Designing a nanobody against a nucleic acid-binding protein

The target is a nucleic acid-binding protein, or possibly one domain of it: MSDLKVVSNAGPLISLSSINQLNLLKLLFGTVFIPQAVYREVVILGDNRPGQTEVLKADWIRQLNVGSTAMSRLMLDKLDEGESESIVLASDLNADYIILDEKLARRKAKRIGLSVVGTLGIFLMAKKADHIQDVASLLADLEKTPFRMDNRIRLKILEKAGE

The starting nanobody, numbered sequentially along its chain: QVQLQESGGGLVQAGGSLRLSCAASGRIDDINDMGWYRQAPGKERELVATIRSDGFTEYADSVRGRFTIARDNAKNTVYLQMNSLNPEDTAVYYCNADEFDLDRYLYVDYWGQGTQVTVSS

This is the structural model for those sequences.
Amino acid sequence: MSDLKVVSNAGPLISLSSINQLNLLKLLFGTVFIPQAVYREVVILGDNRPGQTEVLKADWIRQLNVGSTAMSRLMLDKLDEGESESIVLASDLNADYIILDEKLARRKAKRIGLSVVGTLGIFLMAKKADHIQDVASLLADLEKTPFRMDNRIRLKILEKAGE
Amino acid sequence: QVQLQESGGGLVQAGGSLRLSCAASGRIDDINDMGWYRQAPGKERELVATIRSDGFTEYADSVRGRFTIARDNAKNTVYLQMNSLNPEDTAVYYCNADEFDLDRYLYVDYWGQGTQVTVSS
């Protein structure tokens, strides 16, 4: 395998763009795939919010359409459209990772066998791969955004990062 | 890696009570949330109650006021006290633990095998 197959939901793209770290996804994964609903949310309907410009300019983020409408409806139970399409796309691609931060979406993705990484996991991967030096700084930046983080998880991430 | 063992299910008459227990073992240091879900025949698994390691609880609307979740961090055990049971509570109840696996950088769920609760009218 020369490249990983990674699908992302809108939330992680927005969060990473808010702290000027969207490029970490390119450094870690090369190419990232998103479904139409995520592109629409972040770029088309972005309204100058974080992620709009960054995703539009990222030629390494590729949009793919999801197939079955019936399968999408089964996944949409209590999930938004972007989450449902991301899970279906990741399943169709046999993705190595799906990037999700929302608890219900994460649980549904895991139930069908997908490997789920979140924004905080991206920081640990990037530190391990020497793309960043200071996870604590990124967590501090993330706390200034609407991203919510449990204090106990923050402390465990810093301990794992050796900080 | 994490094993969840449920107990306490059974048959009970409407209006009765049951107490479910779920003990976690294995690599338990990174468990953040524990809780209970249930699945009635022909229905999707639904949340019943969760409790975080800091004690914050959430309940489904259908069980608020009747069910109480509690956690004994020393025993890594979560309990669900179910009072005023009715036939609509009949389901398989699953214990769940949620963790962020720091070695794999992944969110991981663990599930018990389920315990049957049957409420007769």
């Amino acid at each position: 395998m020369s490249d990983l197959k990674v699908v992302s939901n809108a939330g992680p793209l927005i969060s990473l763009s808010s702290i000027n770290q969207l490029n970490l996804l390119k450094l870690l994964f090369g190419t990232v795939f998103i479904p139409q609903a995520v592109y629409r949310e972040v770029v088309i309907l972005g309204d100058n919010r974080p992620g709009q410009t960054e995703v539009l300019k990222a030629d390494w983020i590729r949009q793919l359409n999801v197939g079955s409408t019936a399968m999408s409806r089964l996944m949409l139970d209590k999930l938004d459209e972007g989450e449902s399409e991301s899970i279906v796309l990741a399943s169709d691609l046999n993705a190595d990772y799906i990037i999700l931060d929302e608890k219900l979406a994460r649980r549904k993705a895991k139930r069908i066998g997908l490997s789920v990484v979140g924004t905080l996991g991206i920081f640990l991967m990037a530190k391990k791969a020497d793309h960043i030096q200071d996870v604590a700084s990124l967590l501090a930046d993330l706390e200034k955004t609407p991203f919510r983080m449990d204090n106990r998880i923050r402390l465990k991430i810093l301990e794992k990062a050796g900080e | 890696q994490v094993q969840l063992q449920e107990s306490g299910g059974g048959l009970v008459q409407a209006g009765g009570s049951l107490r479910l227990s779920c003990a976690a073992s294995g690599r338990i240091d990174d468990i953040n949330d524990m809780g209970w879900y249930r699945q009635a025949p022909g229905k999707e698994r639904e949340l019943v109650a969760t409790i975080r390691s800091d004690g914050f609880t959430e309940y489904a609307d259908s069980v608020r006021g009747r069910f109480t979740i509690a956690r004994d961090n020393a025993k890594n055990t979560v309990y669900l006290q179910m009072n005023s049971l009715n036939p609509e509570d009949t389901a398989v109840y699953y214990c769940n633990a949620d963790e962020f696996d720091l070695d794999r950088y992944l969110y991981v769920d663990y599930w018990g095998q389920g315990t049957q609760v049957t409420v007769s009218s």

Nothing here was measured at the bench: all structures and outcomes are computed predictions.

The first mutant swaps aspartate 98 to glutamate in the nanobody's CDR3, and it comes out far ahead in the prediction. Both residues form salt bridges with the target's Arg106 and Lys110. Glutamate is a carbon longer and may reach them more comfortably, but the contacts alone don't explain so large a gain. This mutant becomes the parent sequence, on which further swaps are made.

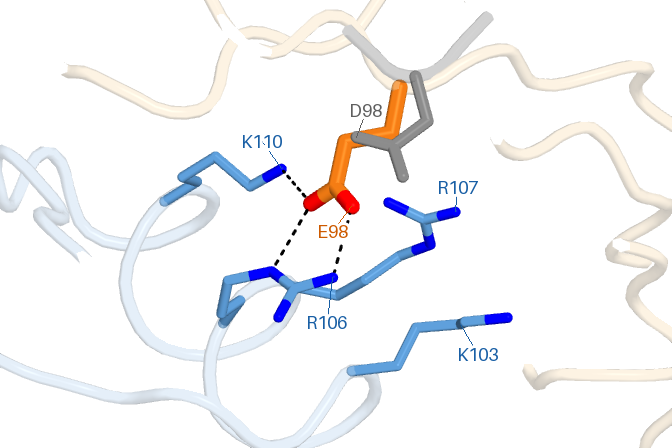
Aspartate 98 to glutamate near Lys103, Arg106, Arg107 and Lys110, with the old side chain in gray, the new one in orange and target residues in blue. These views use one predicted model apiece and draw its polar contacts as dashes; the text goes by what most predictions agree on, which may be fewer bonds.

Changing aspartate 30 to threonine in CDR1 and tyrosine 105 to phenylalanine in CDR3 puts the design ahead. Thr30 rests against the target's Lys156, whose salt bridge passes to the binder's Asp29. Phe105 keeps tyrosine's contacts with the target's Leu124 and Met125 and adds Gly121 and Lys128. Either swap could be responsible, and both are carried forward.

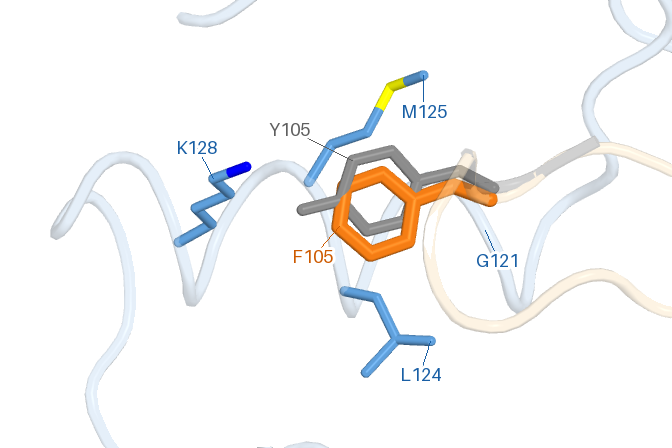
Tyrosine 105 to phenylalanine beside the target's Gly121, Leu124, Met125 and Lys128.

With aspartate 29 to phenylalanine in CDR1 and leucine 102 to tyrosine in CDR3, the mutant comes out far behind. Asp29 had a salt bridge to the target's Lys156 and a backbone hydrogen bond to Arg152, while phenylalanine finds no lasting partner. Tyr102 adds the target's Ile157 to leucine's contacts with Lys156 and Lys160, but the binder's Phe100 loses the target's Leu120. This mutant alone cannot separate the two effects, and neither swap is kept.

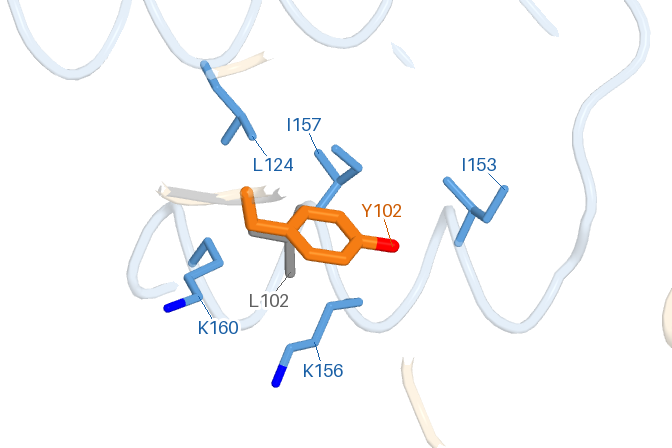
Leucine 102 to tyrosine among the target's Leu124, Ile153, Lys156, Ile157 and Lys160.

Phenylalanine 105 to leucine comes out level with the parent sequence. Leucine gives up the target's Gly121 and Lys128 but still covers Leu124 and Met125, suggesting that this greasy patch is what matters at this position. Phe105 stays.

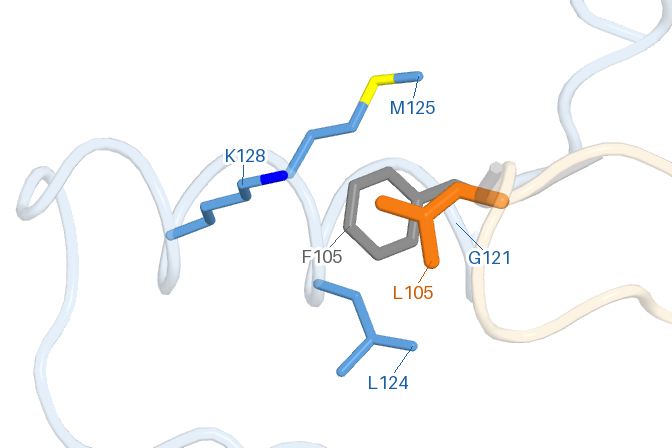
Phenylalanine 105 to leucine, with the target's Gly121, Leu124, Met125 and Lys128.

Swapping aspartate 103 to glutamine in CDR3 leaves the prediction about where it was. The salt bridge to the target's Lys160 becomes a hydrogen bond, so a neutral polar partner seems to serve about as well as a charged one. The parent sequence keeps Asp103.

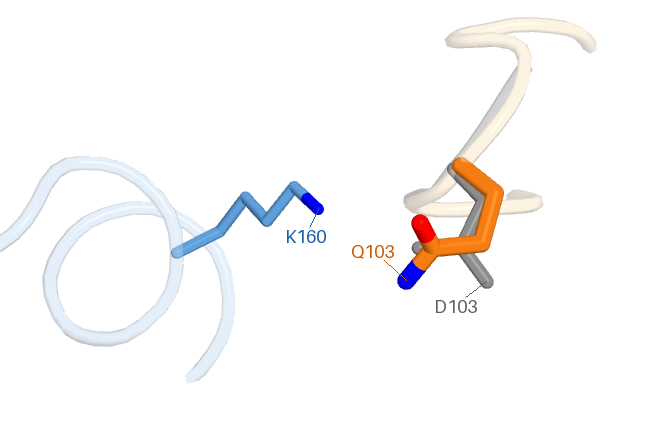
Aspartate 103 to glutamine next to the target's Lys160.

Leucine 102 to tyrosine, on its own, falls far behind. The ring adds the target's Leu124 and Ile157 to leucine's contacts, but the binder's Phe100 loses both Leu120 and Leu124. Tyrosine appears to crowd its neighbor out of a hydrophobic site, which could also account for the earlier double mutant. Leu102 stays.

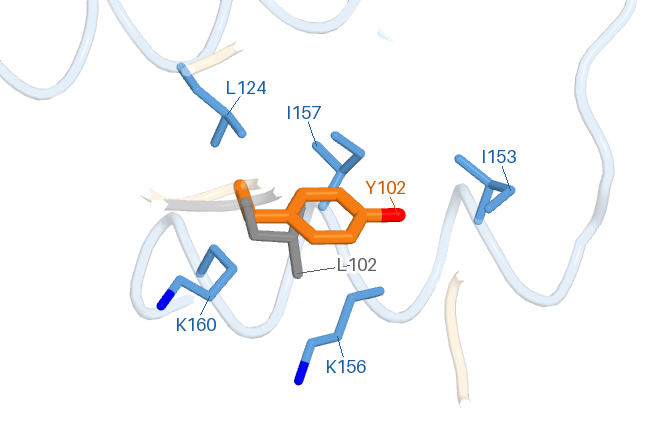
Leucine 102 to tyrosine as a single swap, with the target's Leu124, Ile153, Lys156, Ile157 and Lys160.

When CDR3 takes the swap tyrosine 107 to aspartate, the design comes out far behind. Tyr107 lies against the target's Arg106 and makes a backbone-to-backbone hydrogen bond with Val116 on a strand. The mutant cannot be placed reliably on the target, so its contacts are unknown. An acid might seem a natural match for arginine, but the ring's packing probably helps seat the loop, and tyrosine is retained.

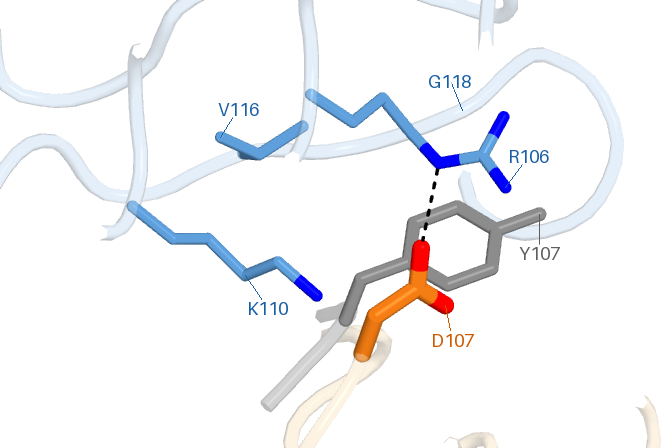
Tyrosine 107 to aspartate near the target's Arg106, Lys110, Val116 and Gly118.

Isoleucine 31 to tyrosine, in CDR1, lands behind the parent sequence. The backbone of Ile31 hydrogen bonds to the target's Arg152, whereas Tyr31 holds no consistent contact. The binder's Asp29 also loses its salt bridge to the target's Lys156, hinting that the larger side chain shifts the loop. The swap is dropped.

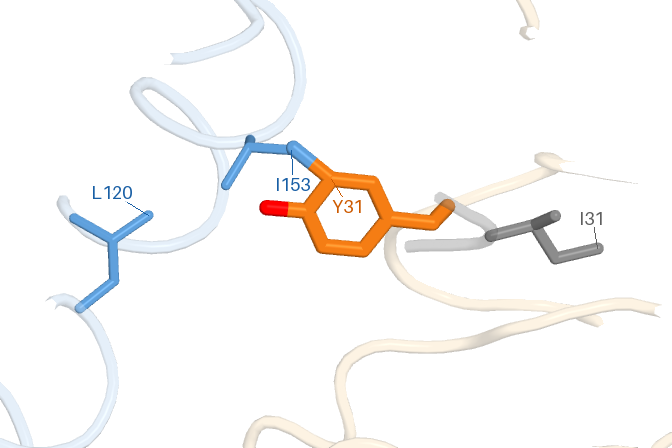
Isoleucine 31 to tyrosine, with the target's Leu120 and Ile153.

Pairing serine 53 to aspartate in CDR2 with phenylalanine 100 to alanine in CDR3 leaves the mutant far behind in the prediction. Position 53 trades a hydrogen bond to the target's Asp150 for a salt bridge with Arg152. Phe100 had nestled among the target's Leu120, Gly121, Leu124 and Ile157, while alanine only grazes Ile153. Emptying that site is the likelier cause, though the swaps were not tested separately. Neither is kept.

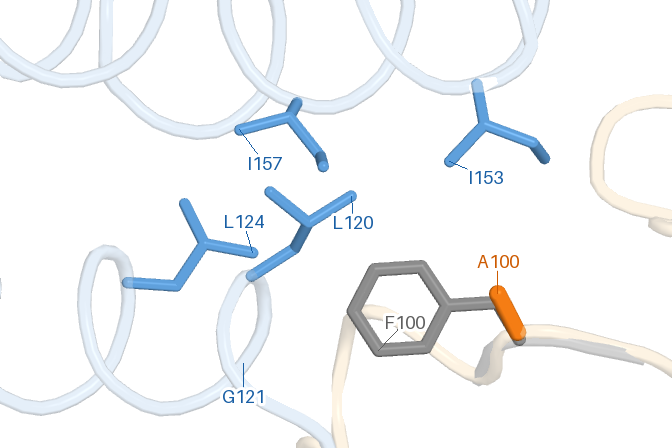
Phenylalanine 100 to alanine among the target's Leu120, Gly121, Leu124, Ile153 and Ile157.

Aspartate 29 to lysine, together with aspartate 109 to glutamate in CDR3, comes out far behind. Lys29 brings a positive charge toward the target's Lys156 and hardly meets it, losing the salt bridge as well as the backbone bond to Arg152. Glu109 still touches the target's Lys110, but without aspartate's salt bridge. Either loss could matter, and both aspartates remain.

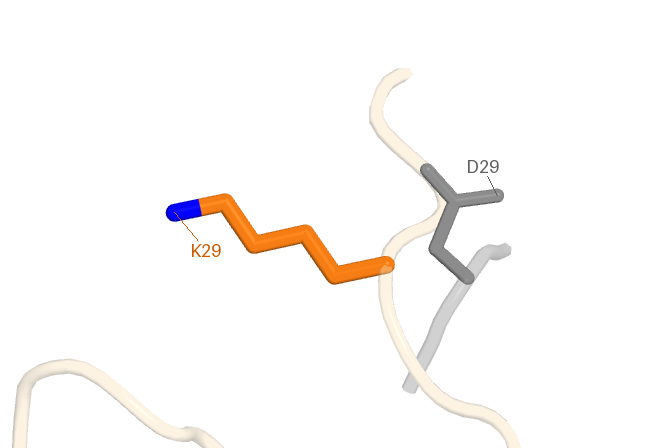
Aspartate 29 to lysine, with the old binder laid onto the new pose and no target residue near enough to draw.

Phenylalanine 105 to methionine makes no real difference to the prediction. Like leucine, methionine touches the target's Leu124 and Met125 and lets go of Gly121 and Lys128. A sizable hydrophobic side chain seems sufficient here, with or without a ring. The parent sequence is unchanged.

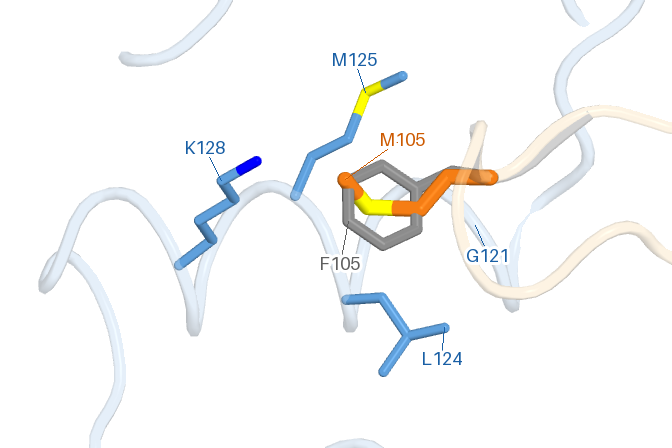
Phenylalanine 105 to methionine beside the target's Gly121, Leu124, Met125 and Lys128.

Turning aspartate 109 to phenylalanine sends the design far behind. The ring spreads across the target's Lys103, Arg106, Arg107 and Lys110, but cannot replace the salt bridge to Lys110, and the binder's Glu98 loses its bridges to Lys103 and Lys110. This basic patch apparently rewards paired charges more than broad contact. Asp109 is retained.

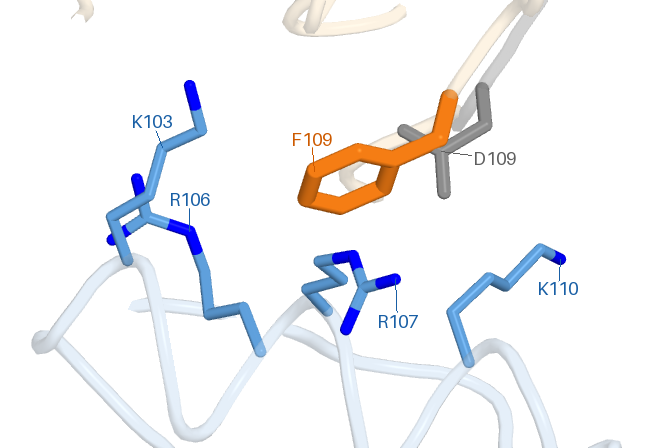
Aspartate 109 to phenylalanine against the target's Lys103, Arg106, Arg107 and Lys110.

Asparagine 32 to leucine, in CDR1, comes out ahead in the prediction. The asparagine only brushed the target's Arg106, while leucine settles against Ile153, next to the site that holds the binder's Phe100. Extending the hydrophobic contact plausibly explains the gain, although contacts with the target's Lys103 also rearrange. Leu32 joins the parent sequence.

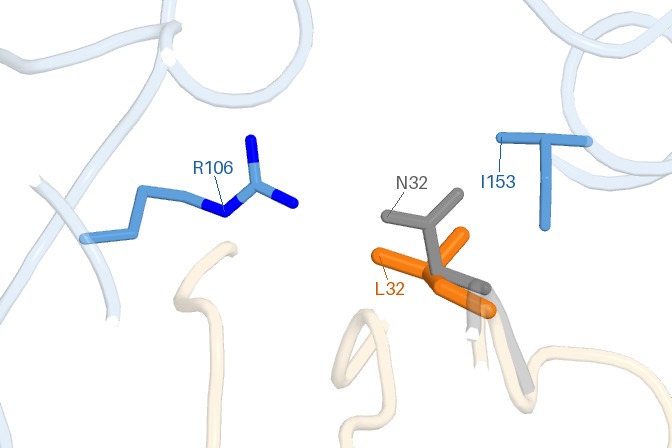
Asparagine 32 to leucine, with the target's Arg106 and Ile153.

With aspartate 103 to glutamate, mutant and parent sequence finish about even. The salt bridge to the target's Lys160 survives, perhaps because a flexible lysine can accommodate several polar partners, as the glutamine swap also suggested. Asp103 stays.

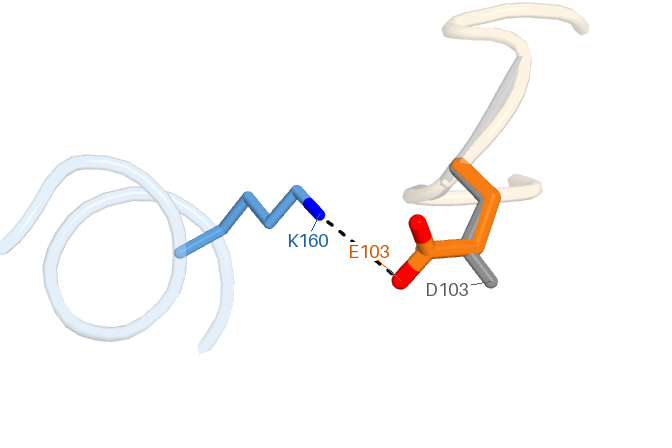
Aspartate 103 to glutamate next to the target's Lys160.

Leucine 102 to arginine comes out far behind. Arginine gains a salt bridge to the target's Glu159 and a hydrogen bond to the backbone of Lys156, but it loses leucine's packing against Ile157 in this parent sequence and puts a positive charge beside Lys156. The binder's Asp29 also loses contacts. Taken with the tyrosine result, this suggests a spot suited to a nonpolar side chain of moderate size, and leucine is kept.

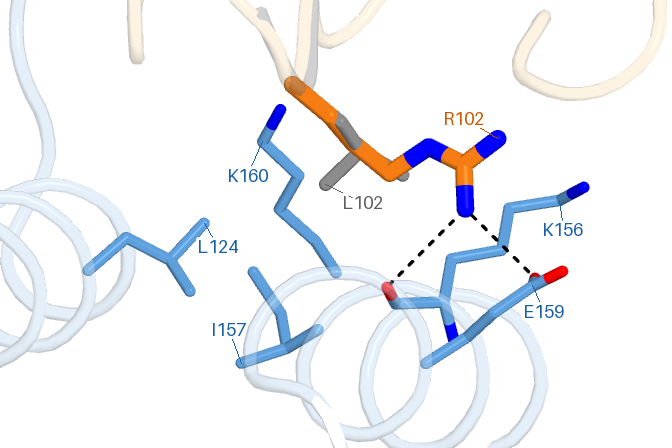
Leucine 102 to arginine among the target's Leu124, Lys156, Ile157, Glu159 and Lys160.

A mutant carrying glutamate 98 to glutamine and leucine 102 to alanine ends up far behind in the prediction. It yields no trustworthy arrangement on the target, so there are no new contacts to read. One swap removes the charge that paired with the target's Arg106 and Lys110, and the other removes most of the side chain that lay against Lys156, Ile157 and Lys160. Either could be costly, and both are discarded.

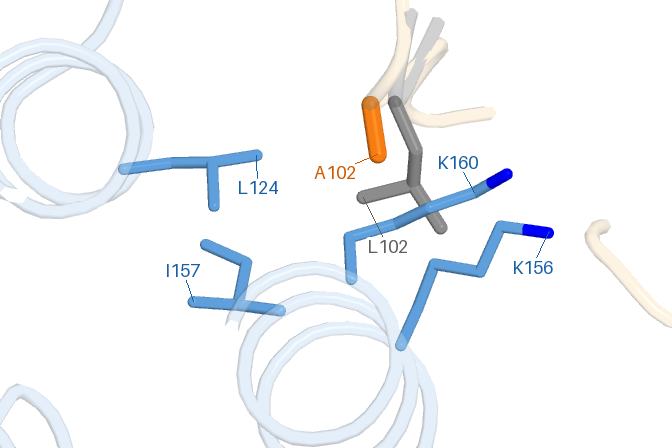
Leucine 102 to alanine, with the target's Leu124, Lys156, Ile157 and Lys160.

Taking glutamate 98 back to aspartate puts the design behind. The salt bridges to the target's Arg106 and Lys110 persist, so again the contacts don't explain the difference. The longer acid has now been preferred in two different backgrounds, and Glu98 stays.

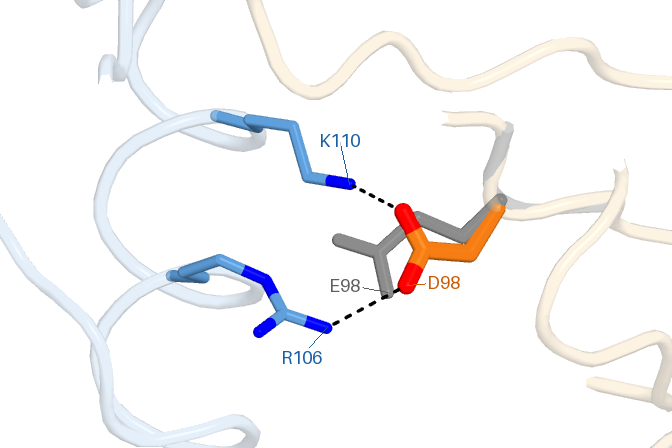
Glutamate 98 to aspartate near the target's Arg106 and Lys110.

In CDR2, arginine 52 to glutamate with serine 53 to tyrosine comes out ahead. Arg52 made only glancing contact with the target's like-charged Lys103, whereas glutamate packs against it and forms a salt bridge. Tyr53 gives up serine's hydrogen bonds to the target's Asp150 and Arg152 and leans on Arg152 instead. Both changes make chemical sense, but neither can be credited alone, and both are adopted.

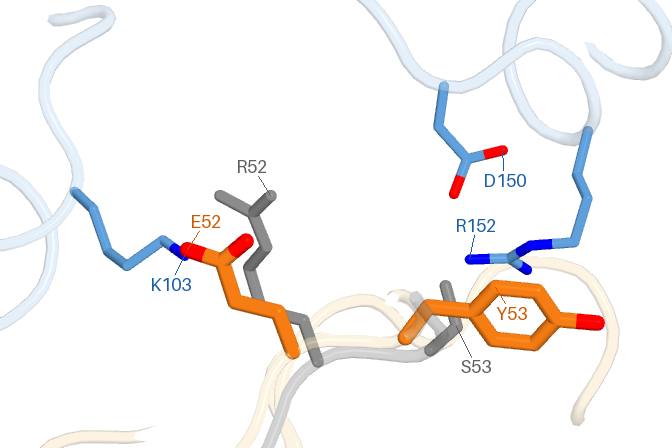
Arginine 52 to glutamate and serine 53 to tyrosine, with the target's Lys103, Asp150 and Arg152.

That mutant is the best design overall, far ahead of the start in the prediction and with a confidently modelled interface. It differs from the start by Thr30, Leu32, Glu52, Tyr53, Glu98 and Phe105.

Its sequence is: QVQLQESGGGLVQAGGSLRLSCAASGRIDTILDMGWYRQAPGKERELVATIEYDGFTEYADSVRGRFTIARDNAKNTVYLQMNSLNPEDTAVYYCNAEEFDLDRFLYVDYWGQGTQVTVSS

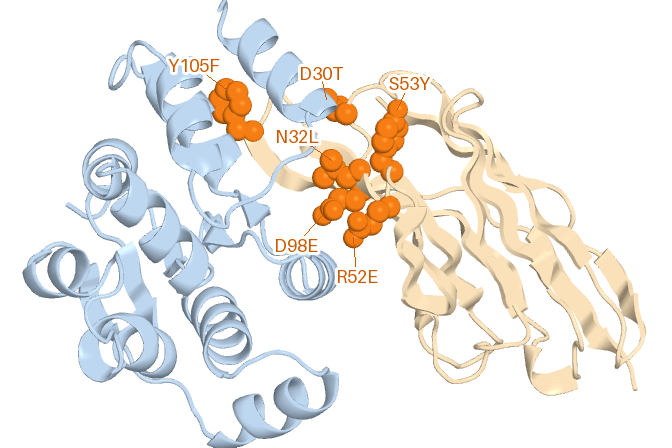
The final complex, with the target in pale blue, the binder in pale orange and side chains that differ from the start as orange spheres.

Against this target, the predictions favor a hydrophobic center flanked by acids. In the center, the binder's Phe100 sits among the target's Leu120, Gly121, Leu124, Ile153 and Ile157, with Leu32 on Ile153 and Leu102 on Ile157. Binder position 105 covers the target's Leu124 and Met125 about equally well with phenylalanine, leucine or methionine. The binder's Tyr107 and Ile31 are worth preserving for their backbone bonds to the target's Val116 and Arg152, and Tyr107 for its packing on Arg106 too.

Around that center, the favored design meets the target's positive charges with acids: Glu98 for Arg106 and Lys110, Asp109 for Lys110, Asp33 and Glu52 for Lys103, and Asp29 for Lys156. Glutamate is preferred to aspartate at binder position 98, while position 103 accepts either acid or glutamine opposite the target's Lys160.

The predictions argue against tyrosine or arginine at binder position 102, tyrosine at 31, aspartate at 107 and phenylalanine at 109. Shrinking Phe100 or replacing Asp29 also looks risky, though that evidence comes only from paired swaps. Added contacts tend not to pay when they displace the central phenylalanine or break the salt bridges around it.